Client: What chemical problem does this site pose for a nanobody? The target is a PIN domain-containing protein from a Planctomycetota bacterium.

Target: MKPVLPDLDIWLKSFSRQDPDPLVVHGFKHGVERRQVFLFGLVRQALLARTRDDRQFARLTRVLSGFPDVTVLSHDHVRAAELVQMLRRQRRTVSPWQALLWAVAERSGGAIWSGERTWGPLAAAGCPVSSSPPG

Starting nanobody: QVQLVESGGGLVQAGGSLRLSCAASGSIDGIVTMGWYRQAPGKERELVAAINVFFGDTYYADSVKGRFTISRDNAKNTVYLQMNSLKPEDTAVYYCAADELTRFYDYWGQGTQVTVSS

Predicted structure:
């Protein structure tokens, strides 16, 4: 089963009920039921940092502990740096967040899931990312 | 299991105010959203307002924007709906609802009647 690595935007939409995107809601639920959804460490950090108080921080920590982390190796940082250089030569930008997530997805055979437009040029350059839910 | 207990409904004159409360108890760690739905006789249940319990983001139906305010007391695991400038069209049974990250609308209160007379 291929790992799915949703970026922050997908995680935030999965917590949203006020204007749900049915593709995201169903795709996220489906991915979780199949144990495909992995939580990237920077996404975990960003979600927790958004909480309003210590009680909610502790509670969200427990909720997110049910998701496996994306394993990051020192080689992934090296690969991420190579990706930054490659994209610079193509006159494309990539954030350190995106480069690291790309490196990990590439090594793990996983797919990044995001609807953010900044991933479009990266997909064109070979990044394993899609705006569509997995499966 | 999660239990939701509503209070604060009643009869009020048009232009008046009411405050609804919903207290959550039980296995509440997994709840991500709490909010209020309403159902008038012969109508479908509609989302009125919701709040994300972790991030505080709020949602309001267009029909209540500017008149209703949802808020949360994290220490009491309680959500409030302050309803101002009430209109007869706001008459409905108001239900507290909560859901978890992967489960949509898992938990419902018993409902509390709000009646707005002209």
């Amino acid at each position: 089963m291929k790992p799915v690595l949703p970026d922050l935007d997908i995680w935030l939409k999965s917590f949203s009920r006020q204007d749900p995107d049915p593709l995201v809601v169903h795709g996220f639920k489906h991915g979780v039921e199949r144990r495909q959804v992995f939580l990237f460490g920077l996404v975990r950090q960003a979600l927790l940092a958004r909480t309003r108080d210590d009680r909610q921080f502790a509670r969200l920590t427990r909720v997110l502990s049910g998701f496996p982390d994306v394993t990051v190796l020192s080689h992934d940082h090296v690969r991420a740096a190579e990706l930054v250089q490659m994209l610079r030569r193509q006159r494309r930008t990539v954030s350190p967040w995106q480069a690291l997530l790309w490196a990990v997805a590439e090594r793990s055979g996983g797919a990044i899931w995001s609807g953010e437009r900044t991933w479009g040029p990266l997909a064109a350059a070979g990044c394993p990312v899609s705006s569509s839910p997995p499966g | 299991q999660v239990q939701l207990v509503e209070s604060g409904g009643g009869l009020v004159q048009a232009g008046g105010s009411l405050r609804l409360s919903c207290a959550a108890s039980g296995s509440i760690d997994g709840i991500v959203t709490m909010g209020w739905y309403r159902q008038a006789p012969g109508k479908e249940r509609e989302l009125v307002a919701a709040i994300n319990v972790f991030f505080g983001d709020t949602y309001y139906a267009d029909s209540v924007k500017g008149r209703f305010t949802i808020s949360r007391d994290n220490a009491k695991n309680t959500v409030y709906l302050q309803m101002n400038s009430l209109k007869p069209e706001d008459t409905a049974v108001y239900y507290c609802a909560a859901d978890e990250l992967t489960r949509f609308y898992d938990y419902w209160g018993q409902g509390t009647q709000v009646t707005v007379s002209s």

Consultant: The site mixes greasy side chains, including Phe15, Phe28 and Leu60, with charged ones such as Arg17 and Arg59, so a binder faces both nonpolar surface and groups seeking polar partners. Numbering is sequential along each chain, with no antibody scheme. Structures and outcomes alike are computed, not measured, each effect coming from a comparison of modelled interfaces.

Client: How does the G30I variant bind compared with the starting design?

Consultant: More weakly, by prediction. The binder's Gly30, in CDR1, only grazes the target's Val63, and with isoleucine no reliable complex emerges. The loop may need glycine's small size or flexibility. The starting design remains the current lead.

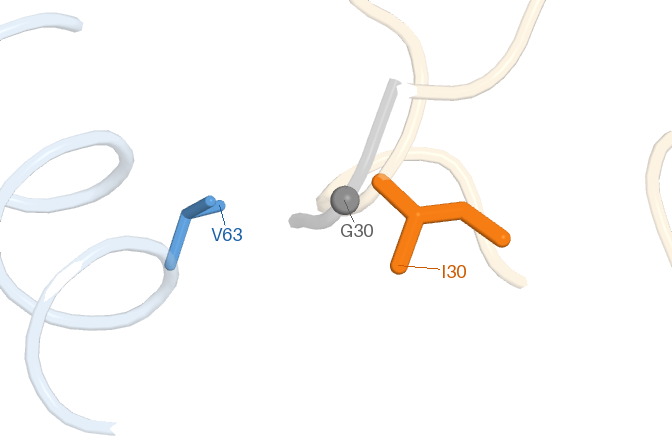
G30I beside the target's Val63, with the old side chain gray, the new one orange and target residues blue. Here and below, any dashes link polar atoms that lie close in one sampled model; only those that persist from model to model count as bonds in the text.

Client: Does V53T help, hurt or do neither?

Consultant: It is predicted to help, and becomes the current lead. In CDR2, valine merely brushes the target's Gln56. Threonine, similar in shape but carrying a hydroxyl, hydrogen-bonds to the target's Arg59 through both side chain and backbone. The binder's Asp29 and Ile31 also gain backbone bonds to that arginine, a network that apparently outweighs Asp29's lost salt bridge to it.

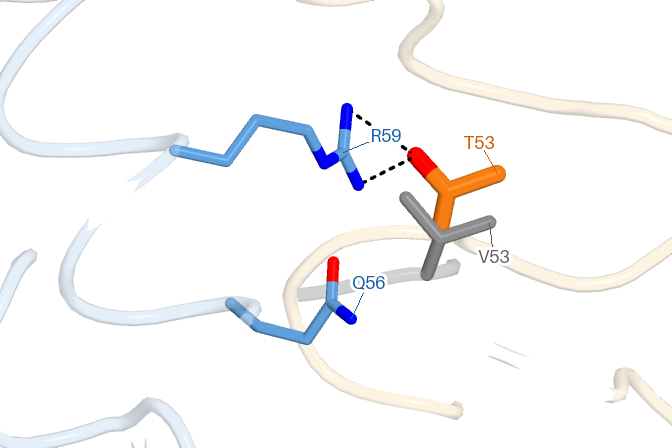
V53T with the target's Gln56 and Arg59.

Client: Does L101Q leave binding unchanged?

Consultant: No, predicted binding goes down. This CDR3 leucine rests against the target's Ser14, Phe15, Phe28 and Phe67. Glutamine hydrogen-bonds to the target's Ser14 and Arg17 but keeps only Phe15 of the three rings. Polar bonds seem a poor trade for that nonpolar contact.

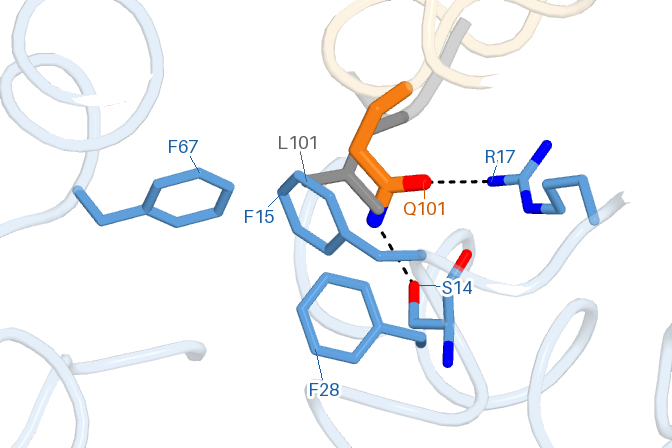
L101Q among the target's Ser14, Phe15, Arg17, Phe28 and Phe67.

Client: Does D29N damage binding?

Consultant: It doesn't; modelled binding is stable, and the current lead stays. In CDR1, asparagine gives up aspartate's salt bridge to the target's Arg62 but keeps the packing and backbone bond with Arg59. The charge looks dispensable, though a new salt bridge from the binder's Asp99 to the target's Lys29 may compensate.

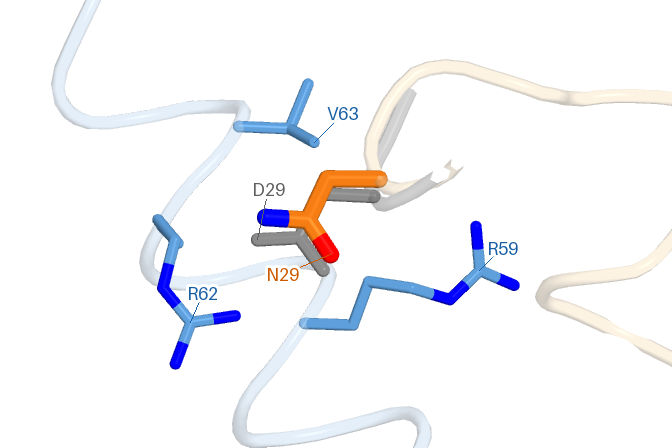
D29N near the target's Arg59, Arg62 and Val63.

Client: What does F104Y do to binding?

Consultant: Nothing notable in the prediction, so it is not kept. The CDR3 phenylalanine lies against the target's Lys29. Tyrosine preserves that, reaches the target's His26 and hydrogen-bonds to the backbone of His30, without a clear net benefit.

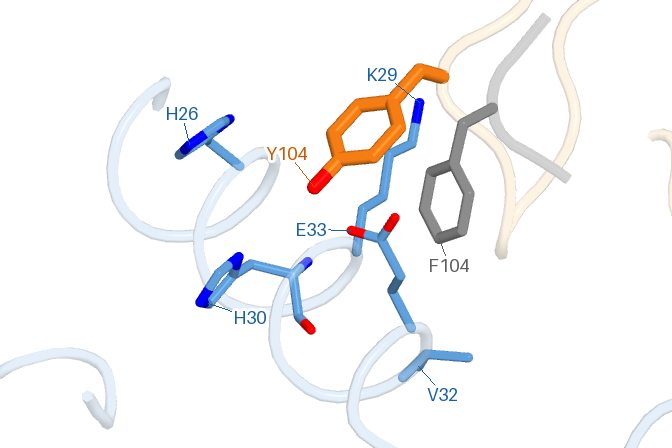
F104Y with the target's His26, Lys29 and His30.

Client: How does the variant with I28L and T53N compare with the current lead?

Consultant: It is expected to bind more weakly. At binder position 28 in CDR1, either residue hardly reaches the target's Arg59. At 53, asparagine loses both of threonine's hydrogen bonds to that arginine. This is the likelier cause, although the two edits cannot be separated.

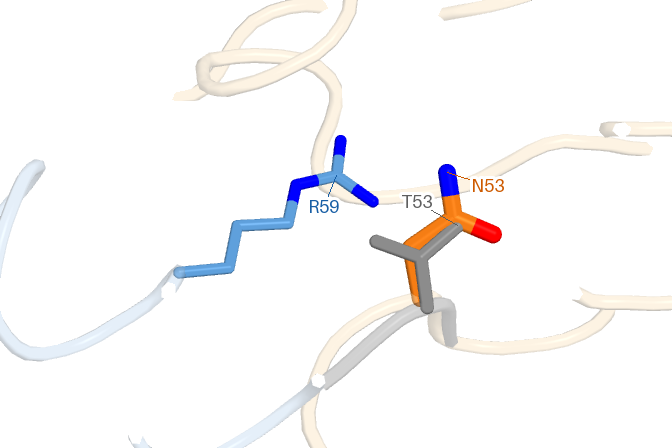
T53N beside the target's Arg59.

Client: How would you rate Y59N together with T102L?

Consultant: The pair helps in the model and becomes the current lead. Binder position 59, in CDR2, touches the target's Gln18 before and after, and position 102, in CDR3, stays against the target's Phe67. Elsewhere, the binder's Thr33 and Phe104 gain contacts with the target's Arg17. Leucine plausibly suits an aromatic neighbor better than threonine does, but neither edit can be credited alone.

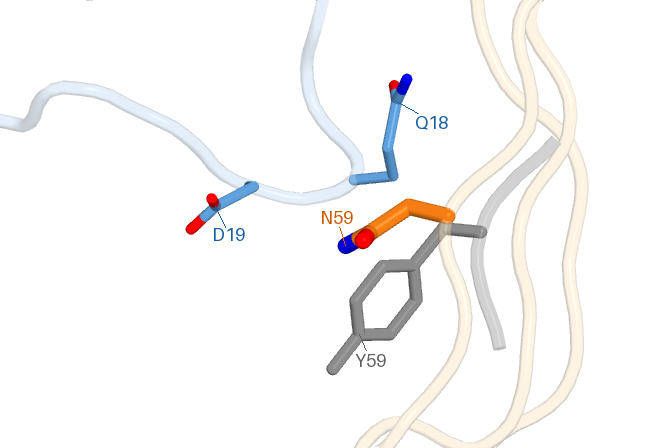
Y59N with the target's Gln18 and Asp19.

Client: Is binding unchanged by F55Y?

Consultant: No, predicted binding falls sharply. The CDR2 phenylalanine nestles among the target's Phe15, Leu47, Arg50, Thr51 and Leu60, whereas the tyrosine variant has no dependable placement on the target. That largely nonpolar pocket probably lacks room or a partner for a hydroxyl.

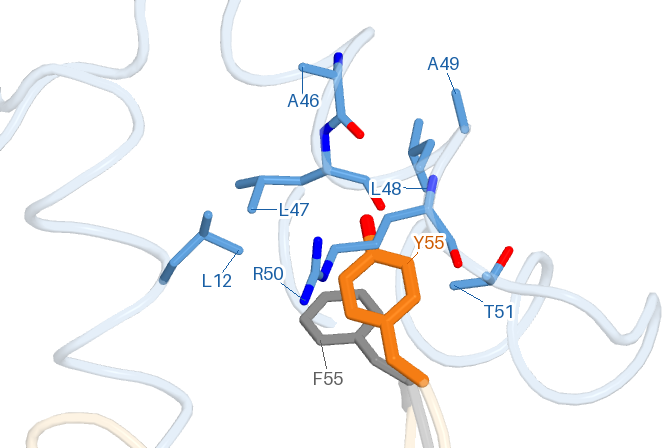
F55Y laid onto the earlier design's pose, near the target's Leu12, Leu47, Arg50 and Thr51.

Client: Does F104W harm binding?

Consultant: It doesn't; computed binding holds, and the current lead keeps phenylalanine. That ring now contacts the target's Arg17, Val25, Phe28 and Lys29. Tryptophan retains only Arg17 and Lys29, but its broad face against those long side chains may make up the difference.

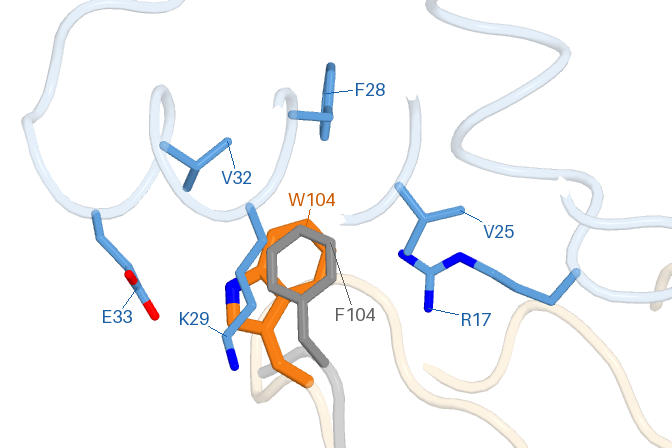
F104W among the target's Arg17, Val25, Phe28 and Lys29.

Client: What does F104L do?

Consultant: It weakens predicted binding. Leucine keeps the target's Lys29 but loses Arg17, Val25 and Phe28. Since tyrosine and tryptophan are tolerated, this position seems to need an aromatic ring's reach or flat face, beyond simple greasiness.

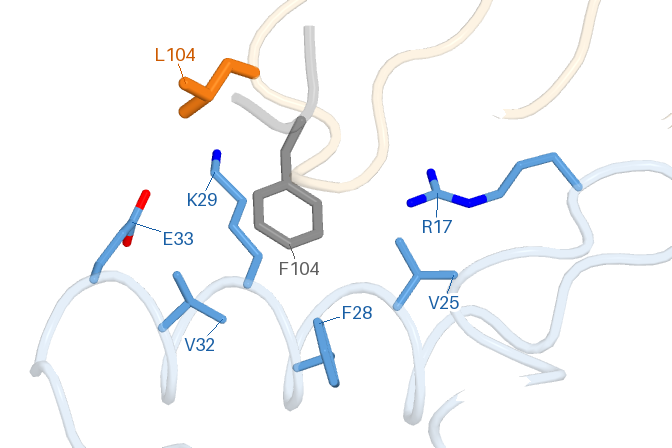
F104L with the target's Arg17, Val25, Phe28 and Lys29.

Client: How does the L101M variant compare?

Consultant: It binds more tightly in the model and becomes the current lead. Like leucine, methionine lies against the target's Ser14, Phe15 and Phe28 and bonds to Arg17 through its backbone, so its own contacts don't explain the gain. Its flexible chain may let neighbors settle: the binder's Asn52, Phe55 and Leu102 gain contacts with the target's Gln18, Arg52 and Val63, respectively.

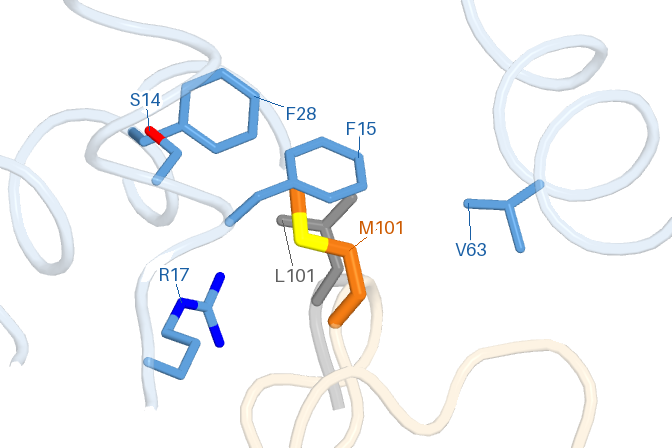
L101M among the target's Ser14, Phe15, Arg17, Phe28 and Val63.

Client: Is M101E helpful, harmful or neutral?

Consultant: Very harmful, by prediction. Glutamate loses methionine's packing with the target's Ser14, Phe15 and Phe28, along with the backbone bond to Arg17, which it now only skims. Burying a charge among aromatic rings is costly, so nearby arginines are apparently no reason to put an acid here.

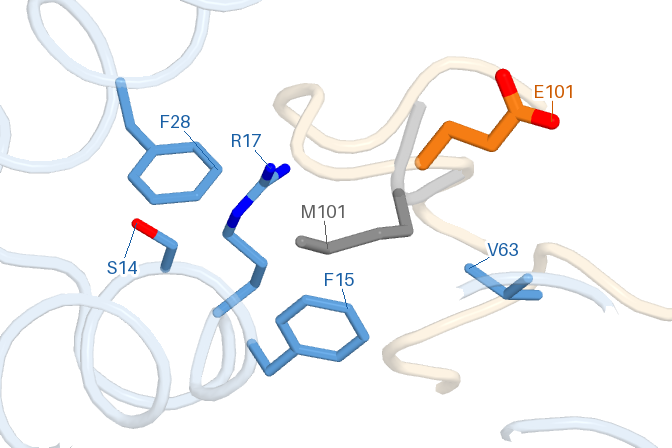
M101E near the target's Ser14, Phe15, Arg17 and Phe28.

Client: Does T53V leave binding as it is?

Consultant: No, modelled binding drops steeply. Restoring valine removes both hydrogen bonds from this position to the target's Arg59, leaving only glancing contact with it and Gln56. As the two side chains are nearly the same size, the hydroxyl appears to be what matters.

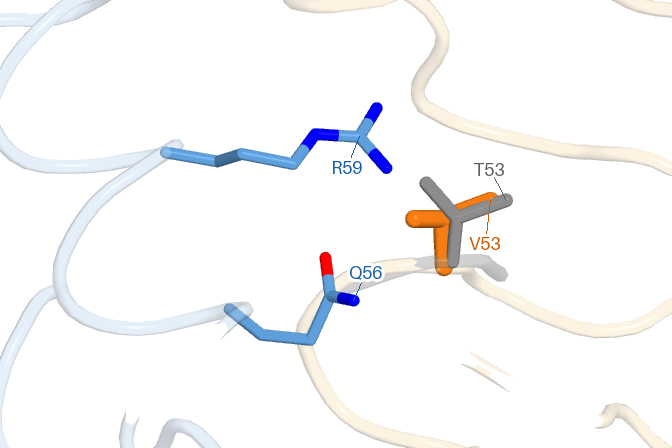
T53V with the target's Gln56 and Arg59.

Client: Does D99E damage binding?

Consultant: It does; predicted binding suffers. Both acids at this CDR3 position pack against the target's Arg17 and form a salt bridge with it. However, the binder's Asn52, Phe55 and Asn59 lose contacts with the target's Gln18, Arg52 and Asp19, respectively. The extra methylene may preserve the bridge at the price of shifting CDR2.

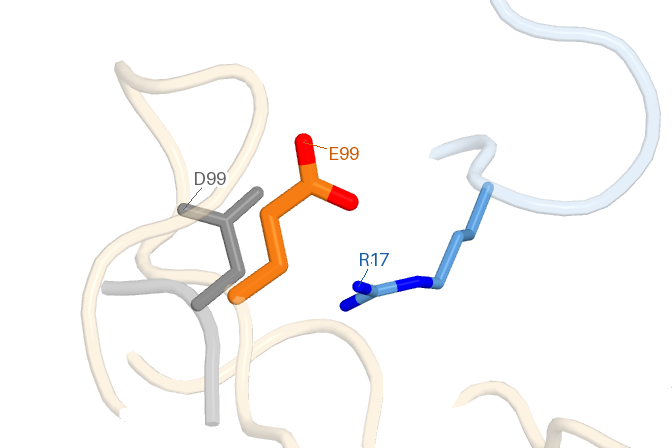
D99E beside the target's Arg17.

Client: What do G30L and L102I do together?

Consultant: They greatly weaken computed binding. The binder's new Leu30 presses on the target's Val63, which glycine scarcely met, while Ile102 loses Val63 and keeps Phe67. Bulk at 30 is suspect given G30I, but isoleucine's different branching at 102 could also contribute.

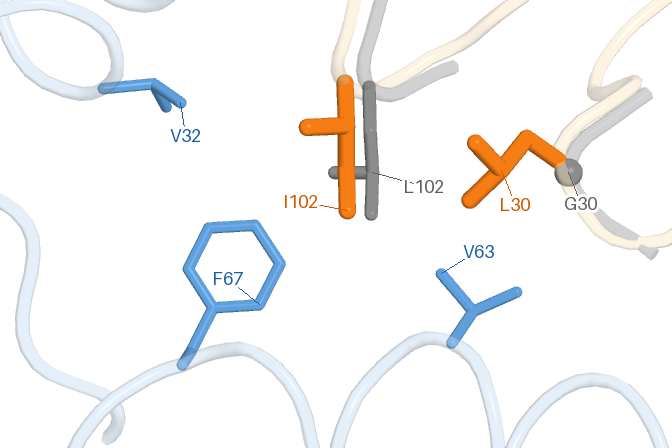
L102I and G30L with the target's Val32, Val63 and Phe67.

Client: How does the I31P variant bind compared with the current lead?

Consultant: Far more weakly, by prediction, with no trustworthy bound arrangement. In CDR1, the binder's Ile31 makes a backbone hydrogen bond to the target's Arg59. Proline restricts the backbone and lacks an amide hydrogen, so it may distort the loop that presents this bond.

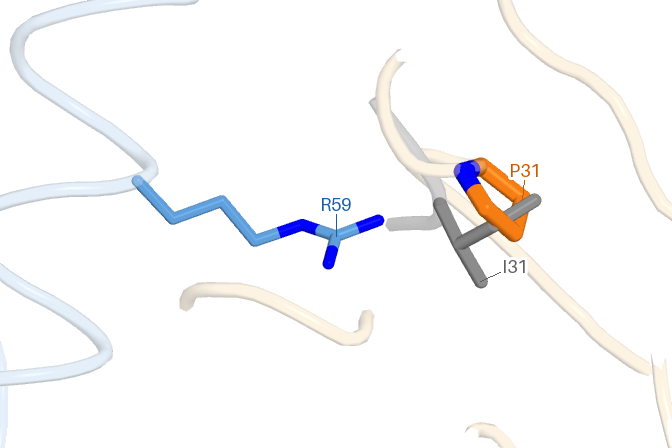
I31P near the target's Arg59.

Client: Which design is best overall?

Consultant: The one carrying V53T, Y59N, T102L and L101M. It is predicted to bind far better than the starting design, with a confidently modelled interface.

Final nanobody: QVQLVESGGGLVQAGGSLRLSCAASGSIDGIVTMGWYRQAPGKERELVAAINTFFGDTNYADSVKGRFTISRDNAKNTVYLQMNSLKPEDTAVYYCAADEMLRFYDYWGQGTQVTVSS

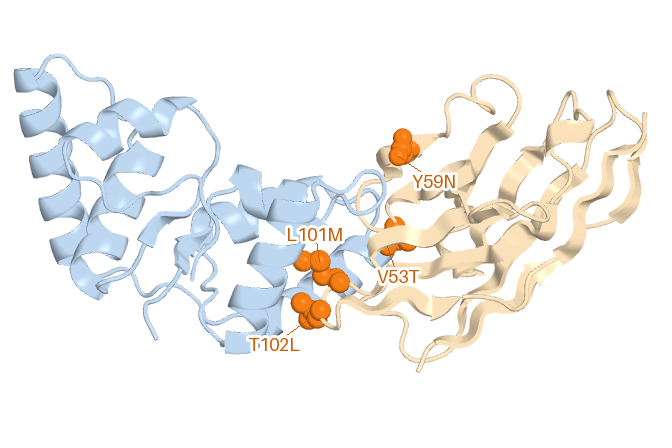
The whole final complex, with the target pale blue, the binder pale orange and side chains that differ from the start as orange spheres.

Client: What does this target want from a binder?

Consultant: The predictions favor nonpolar packing around the target's Phe15, flanked by well-placed polar partners for its arginines. On the binder, Phe54 and Phe55 cover the target's Phe15 and Leu60, while position 101 does best with methionine, ahead of leucine, against Phe15 and Phe28. Position 104 wants an aromatic ring. The target's Arg59 is best met by the binder's Thr53 and the CDR1 backbone, and its Arg17 by the short acid Asp99. Binder residues Asn59 and Leu102 are favored as a pair, while the charge at 29 seems optional.

The predictions argue against bulk at binder position 30, proline at 31, losing the hydroxyl at 53 or adding one at 55, a longer acid at 99, polar or charged side chains at 101, and leucine at 104.